Designing a nanobody against an IrrE N-terminal-like protein

A methionine at the very start of the chain marks the site studied here, on an IrrE N-terminal-like domain-containing protein from Corynebacterium. The rest of the site is mostly helix and loop, with hydrophobic and charged side chains close together. All structures are computer models, and every effect on binding is predicted by scoring them, not measured.

Target sequence: MDLDKLADLIGVRVVETKDLHPSHAGMYIHRRRLILLRAGLDDWNRRSVFAHELAHAYYHDEKHGDPRIENRANRWAAQLLITEDDYRSAELIHGSHPGAIAHELGVNIDVVHTWCDIRIHAGASIPIKYQRES

Starting nanobody: EVQLVESGGGLVQPGGSLRLSCAASGRTSSIFATGWFRQAPGKGRELVASILRPGGSTYYPDSVEGRFTISRDNAKRMVYLQMNSLRAEDTAVYYCAALGWLSSTSSAMYWGQGTQVTVSS

Folding the sequences together gives this model.
């Protein structure tokens, strides 16, 4: 997924900066519809952080530090970055090794873990169901 | 491999309403987001509404918020733009656009041909 095109489509601006709190690789400021990304991230970290902040933009998140909101953002980002077909292709090449799969897919290993966790629960229900669109 | 066809444009008086439709065909399961853009003569293309496939979240710029509503139908092959309280400055060609998957790291943007909306007395 081309994240810059997605940002444009949902009316979000993106700026790279050195002036983020050391504990944050990215931030979303809803009042300005602005994503801040830490300058100098490698391509995989940048891509993973950017998708996470796009989730906050998608949900119009204004609050910070809520674990439920952060988990929702992580799950949304994982489904944005990893398709089932690409995951299965990477798994055929590398086996069930999350680090090698993450390298193949160009994402952080935490994104792979989150995606796999969604798949385990999809056997019982789909975590992002259309019936929750309201 | 996604085709988009807009319809529902036309002439309407100020204060009036109009509903645009966007019919999608082809590989529509790959669509992640759909939006409406408009372009007035001599101006750049402007986003006026978008809707994301997961959860159905919507976005509107301040210029149209409260007046325009984007929605999807049950068939998931139609996206609508309901335009209320229309003003002369809403006159433009309106385009449906979709962002779809090609792979984990690539995507395509698809555009319709556009439909004219004219708000005039």
């Amino acid at each position: 997924m081309d994240l810059d095109k997605l940002a444009d489509l949902i009316g979000v601006r993106v700026v790279e900066t050195k002036d983020l709190h050391p504990s944050h690789a990215g931030m979303y400021i809803h009042r300005r519809r602005l994503i801040l990304l830490r300058a100098g991230l490698d391509d995989w970290n940048r891509r993973s952080v950017f998708a996470h902040e796009l989730a906050h933009a998608y949900y119009h998140d204004e609050k910070h530090g809520d674990p439920r909101i952060e988990n929702r953002a992580n799950r949304w980002a994982a489904q944005l970055l990893i398709t089932e077909d690409d995951y299965r292709s990477a798994e055929l090449i590398h086996g069930s090794h999350p680090g090698a799969i993450a390298h193949e897919l160009g994402v952080n290993i935490d994104v792979v873990h989150t995606w796999c966790d969604i798949r385990i629960h999809a056997g019982a229900s789909i975590p992002i169901k259309y019936q929750r669109e309201s | 491999e996604v085709q988009l066809v807009e319809s529902g444009g036309g002439l309407v008086q100020p204060g009036g309403s109009l509903r645009l439709s966007c019919a999608a065909s082809g590989r529509t399961s790959s669509i992640f987001a759909t939006g409406w853009f408009r372009q007035a003569p001599g101006k750049g293309r402007e986003l006026v509404a978008s809707i994301l496939r997961p959860g159905g979240s919507t976005y509107y710029p301040d210029s149209v918020e409260g007046r325009f509503t984007i929605s999807r139908d049950n068939a998931k092959r139609m996206v609508y733009l309901q335009m209320n309280s229309l003003r002369a400055e809403d006159t433009a060609v309106y385009y449906c656009a979709a962002l779809g998957w090609l792979s984990s790291t690539s995507s395509a943007m698809y555009w319709g041909q556009g439909t004219q909306v004219t708000v005039s007395s």

Numbering is sequential along each chain and follows no antibody scheme. Each variant is made from the running best and compared with it. The first running best is the starting nanobody, which cannot be placed on the target with confidence.

Problem. What happens when W101L puts a smaller hydrophobic side chain in the binder's CDR3?

Solution. The variant is about level by the score, and the start remains the running best. Neither design has a reliable pose, so there are no contacts to compare.

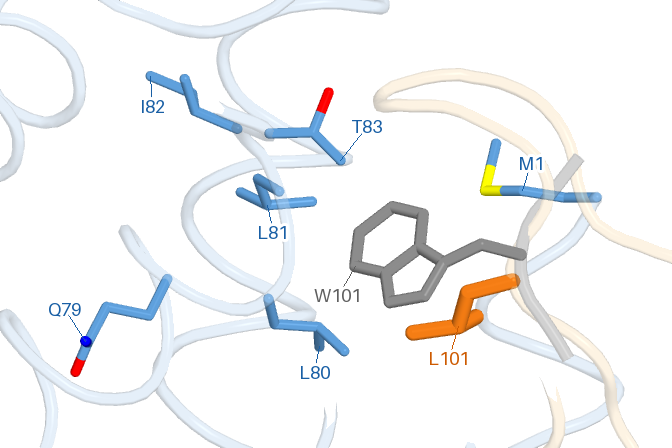
W101L near target M1, L80 and T83, with the old side chain gray, the new one orange and target residues blue. These views use one predicted model apiece and draw its polar contacts as dashes; only those that persist from model to model count as bonds in the text.

Problem. S57A removes a hydroxyl from the binder's CDR2. How does the variant fare?

Solution. It outperforms the start in silico and becomes the running best. A credible pose emerges, with the new alanine resting against target Y58. A methyl group may suit this aromatic neighbor better than a hydroxyl does, though there is no dependable serine pose for comparison.

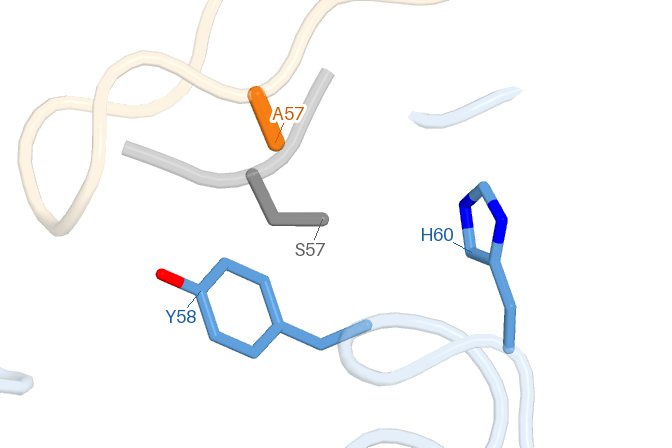
S57A with target Y58 and H60.

Problem. What does S104V, in the binder's CDR3, do to predicted binding?

Solution. The variant is predicted to bind far more weakly and is dropped. The serine's backbone hydrogen-bonds to target M1, R47 and D86, while its hydroxyl bonds to the side chain of target D86 and the backbone of target L81 and T83. With valine, no trustworthy pose remains. The likely cause is that a branched hydrocarbon cannot replace a hydroxyl among so many polar partners.

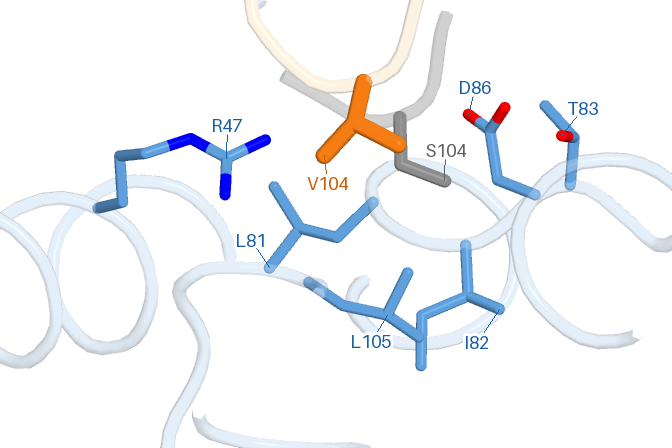
S104V with target R47, L81, T83 and D86.

Problem. L52I and Y59F are made together in the binder's CDR2. How does the pair compare with the running best?

Solution. It is far superior by the score, and both mutations are carried forward. I52 lies against target I10 and Y58, as the leucine did. At binder position 59, the ring keeps target I10 but exchanges target G11 and R33 for Y58 and H60. Shedding the hydroxyl may let it settle among these hydrophobic and aromatic side chains, although neither mutation can be credited alone. The gain comes despite losses in CDR3: binder W101 gives up target T83 and a hydrogen bond to the target L80 backbone, and binder S103 loses its backbone bond with target M1.

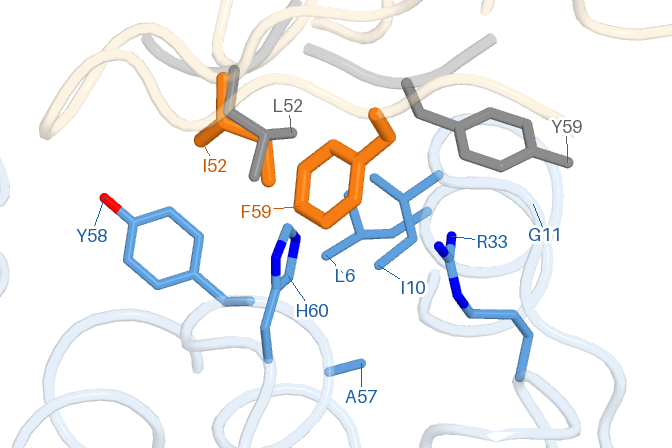
L52I and Y59F with target I10, G11, R33, Y58 and H60.

Problem. What follows from combining L99M and W101I in the binder's CDR3?

Solution. This variant underperforms badly in silico and is set aside. Binder L99 touches target M1, K5, L6 and L9, whereas methionine keeps only M1 and L6. Binder W101 spans target M1 and L80, whereas isoleucine reaches only M1. Binder F32 also loses target M1, and binder T105 loses target R47. Thinner hydrophobic contact is a plausible cause, but this comparison cannot divide the blame.

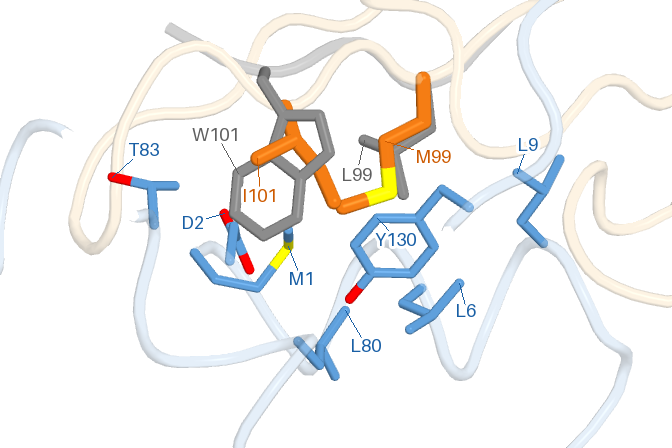
L99M and W101I with target M1, L6, L9 and L80.

Problem. How does the binder fare with W101I alone?

Solution. It is inferior by the score, so tryptophan stays. Isoleucine again touches target M1 and misses L80, perhaps because it is too short to span both. Binder T105 loses target R47, and a new hydrogen bond from binder S104 to the target T83 backbone does not compensate. The drop is smaller than for the pair, suggesting that L99M carries a cost of its own.

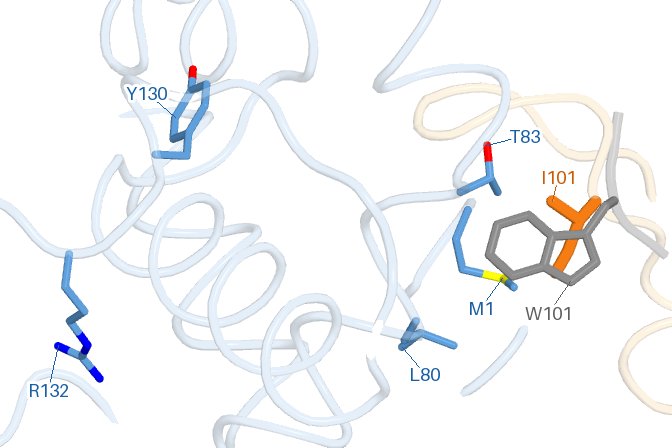
W101I with target M1, L80 and T83.

Problem. T105I and S107D add a hydrophobic side chain and a negative charge to the binder's CDR3. What is the result?

Solution. Predicted binding is much weaker, and neither mutation is kept. Binder T105 lies against target R47, while binder S107 touches target M1 and hydrogen-bonds to the target D2 backbone. Neither replacement holds a lasting contact, and binder S104 loses its backbone bonds to target M1, R47 and D86. An aspartate near target D2 could be repelled, but the two effects are not separated.

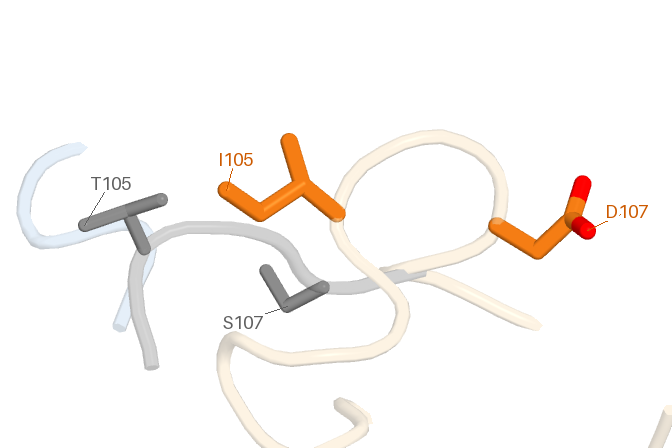
T105I and S107D, with the old binder laid onto the new pose.

Problem. A57L enlarges the binder side chain facing target Y58. How does it score?

Solution. The variant is far inferior, and alanine is retained. Alanine fits against the target ring, but with leucine the nanobody can no longer be placed reliably. Taken with S57A, this suggests a position that suits a nonpolar group only if it is small.

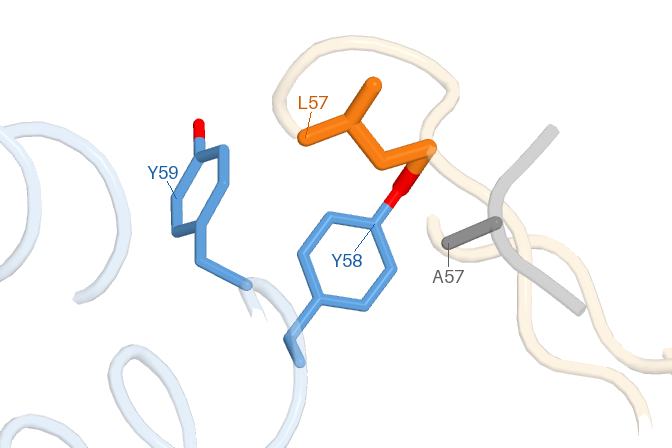
A57L with target Y58 and Y59.

Problem. What is the effect of S104L in the binder's CDR3?

Solution. It underperforms by a wide margin in silico and is discarded. The serine nestles against target T83 and D86, with hydrogen bonds to target M1, R47 and D86. Leucine leaves no convincing pose. Like valine, it adds bulk and lacks a hydroxyl, and either could explain the loss.

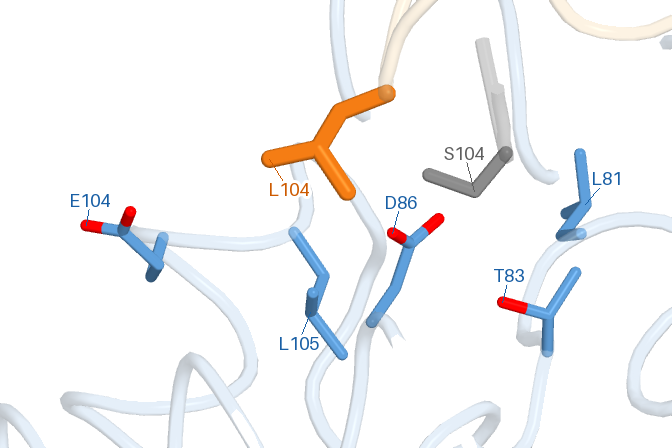
S104L with target L81, T83, D86 and L105.

Problem. How does the binder respond to T34M in CDR1 together with F59W in CDR2?

Solution. The variant is predicted to bind far more weakly, and the running best is unchanged. Binder T34 only grazes target L9, while binder F59 sits against target I10, Y58 and H60. With both enlarged, the pose becomes uncertain. Crowding at either position is possible, and the contacts cannot say which.

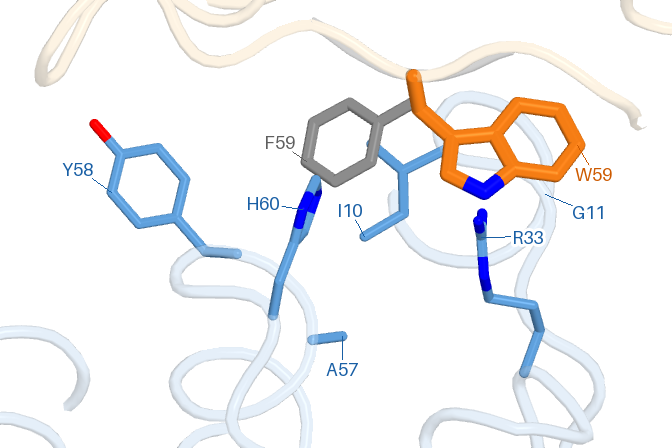
F59W with target I10, Y58 and H60, the variant laid onto the earlier design's pose.

Problem. S104V is now made in a binder carrying L52I and Y59F. What happens in this setting?

Solution. It is again far inferior by the score and is not kept. The pose shifts, and the serine's bonds to target M1, R47 and D86 give way to a bond from the valine backbone to target Q79. Binder F32 loses target L6 and L80, and binder A33 loses target L9. The serine thus appears to hold more than its own loop in position.

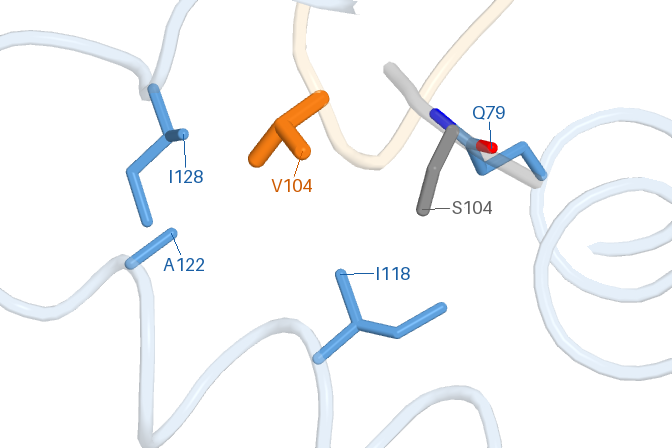
S104V with target Q79, I118, A122 and I128, the old binder laid onto the new pose.

Problem. W101R replaces an aromatic ring in the binder's CDR3 with a long, charged side chain. How does it compare?

Solution. The variant is predicted to bind more tightly and becomes the running best. Arginine keeps tryptophan's contacts with target M1 and L80, adds target T83, and hydrogen-bonds to the backbone of target Q79 and L80. Binder S103 regains its backbone bond with target M1 and binder S104 gains bonds to target T83, although binder T105 loses its close contact with target R47. Arginine probably works by pairing a long hydrocarbon stem with a tip that donates hydrogen bonds to backbone carbonyls, a combination that leucine and isoleucine lack.

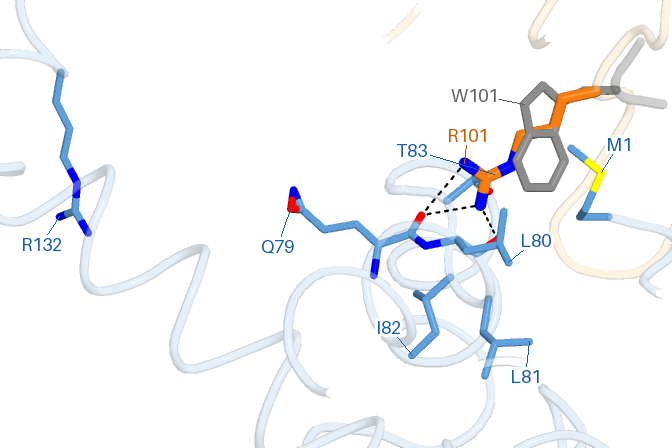
W101R with target M1, Q79, L80 and T83.

Problem. What does the longer polar side chain of T105Q do in the binder's CDR3?

Solution. It performs about the same in silico, so threonine stays. The threonine only brushes target M1, D2, R47 and L105, while glutamine hydrogen-bonds to the target L105 backbone. The new bond may do little more than replace one with water.

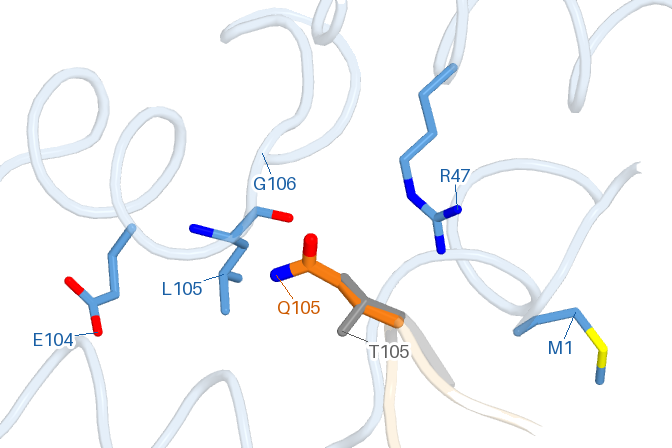
T105Q with target M1, R47 and L105.

Problem. S104H offers a ring that can form hydrogen bonds. How does this CDR3 variant fare?

Solution. It is predicted to bind much more weakly, and serine remains. Histidine keeps the backbone bonds to target M1 and R47, touches target D86 and L105, and bonds to the target E104 backbone. However, the serine's hydrogen bonds to target T83 and D86 disappear. Binder R101 gains a salt bridge with target D86 but loses its bond to target Q79 and its close fit against target L80. Polarity alone seems insufficient here, since small size probably matters too.

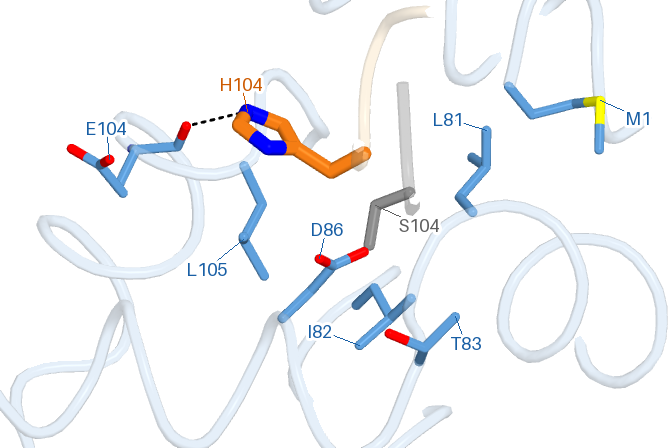
S104H with target M1, T83, D86, E104 and L105.

Problem. What comes of enlarging an aromatic ring in the binder's CDR1 with F32W?

Solution. The variant underperforms in silico and is left behind. Tryptophan keeps phenylalanine's contacts with target M1, L6 and L80 and adds target W76, while binder S104 gains a bond to the target L81 backbone. The contacts do not explain the decline.

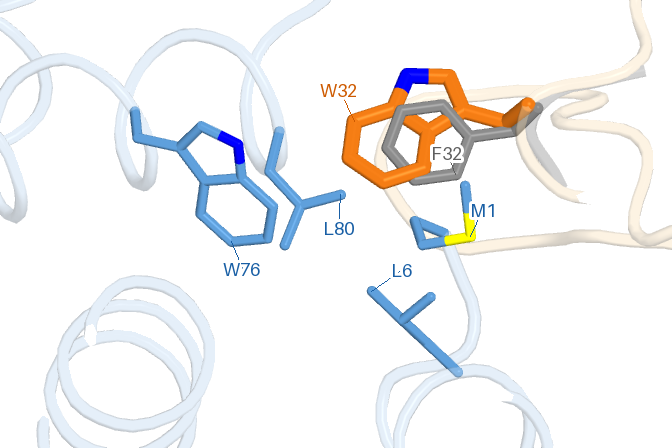
F32W with target M1, L6, W76 and L80.

Problem. How do S103G and A108E, made together in the binder's CDR3, affect the score?

Solution. The variant roughly ties with the running best and is not adopted. Glycine preserves the serine's backbone bond with target M1, which needs no side chain. Neither alanine nor glutamate at binder position 108 makes a persistent contact. Both positions look tolerant, though opposing effects could cancel.

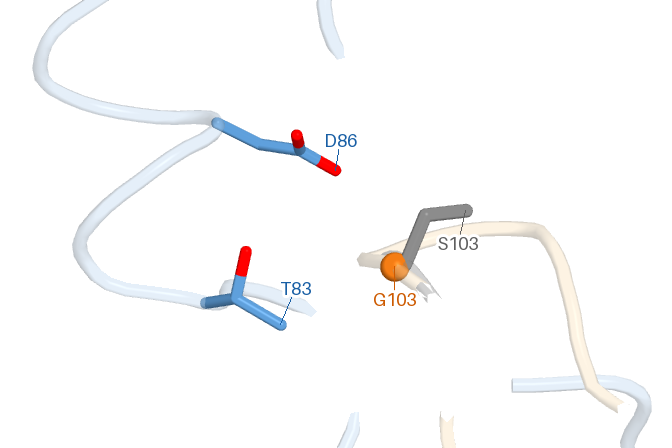
S103G with target T83 and D86.

Problem. What happens when G55Q in the binder's CDR2 is paired with M109I in CDR3?

Solution. The pair is far inferior by the score and is dropped. Binder G55 and M109 only skim target Y58 and K5, respectively. Their replacements make firmer contact, and the glutamine backbone bonds to target Y58. Yet binder P54 loses its backbone bond to that tyrosine, binder F59 exchanges it for target R33, and binder S50 loses its close fit against target L9. Glycine may permit a loop shape that glutamine disturbs, but M109I could also contribute.

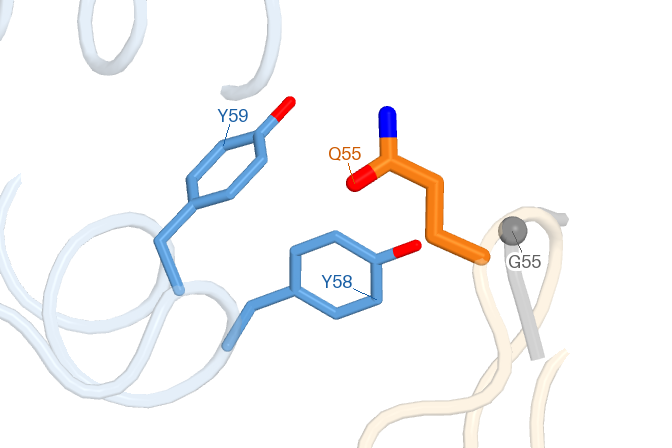
G55Q with target Y58 and Y59.

The best design overall carries L52I, S57A, Y59F and W101R. It far outperforms the start in silico, and its predicted interface is moderately confident.

Final nanobody: EVQLVESGGGLVQPGGSLRLSCAASGRTSSIFATGWFRQAPGKGRELVASIIRPGGATFYPDSVEGRFTISRDNAKRMVYLQMNSLRAEDTAVYYCAALGRLSSTSSAMYWGQGTQVTVSS

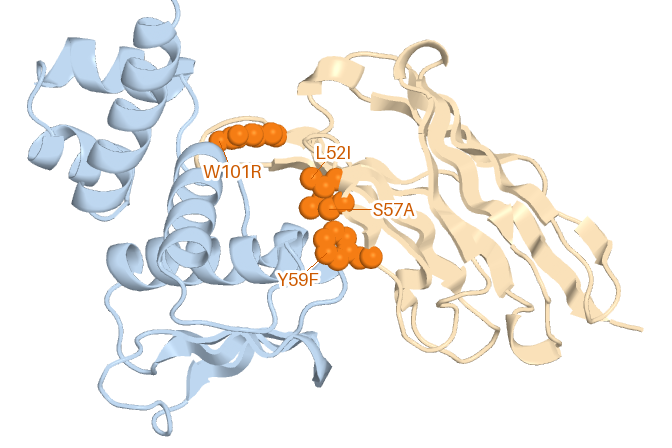
The final complex, with the target pale blue, the binder pale orange and side chains that differ from the start as orange spheres.

The predictions favor a binder that covers two hydrophobic patches and meets a polar one precisely. Target M1, L6, L9 and L80 are covered by binder F32 and L99, helped at L9 by binder A33, F37, L47 and S50. Target I10, Y58 and H60 suit the combination of binder I52, a small A57 and an aromatic F59, with backbone hydrogen bonds from binder P54 and T58.

On the polar side, the models prefer a small hydroxyl-bearing serine at binder position 104, beside target T83 and D86, and a long arginine at binder position 101, reaching the backbone of target Q79 and L80. Binder S103 and S107 bond to the first residues of the target's backbone, while binder positions 103, 105 and 108 appear to allow some variation.

The predictions argue against larger side chains at binder positions 32, 57 and 104, and against isoleucine at 101. They also disfavor the pairs L99M with W101I, T105I with S107D, T34M with F59W, and G55Q with M109I. In these models, an added contact is seldom worth disturbing those already in place.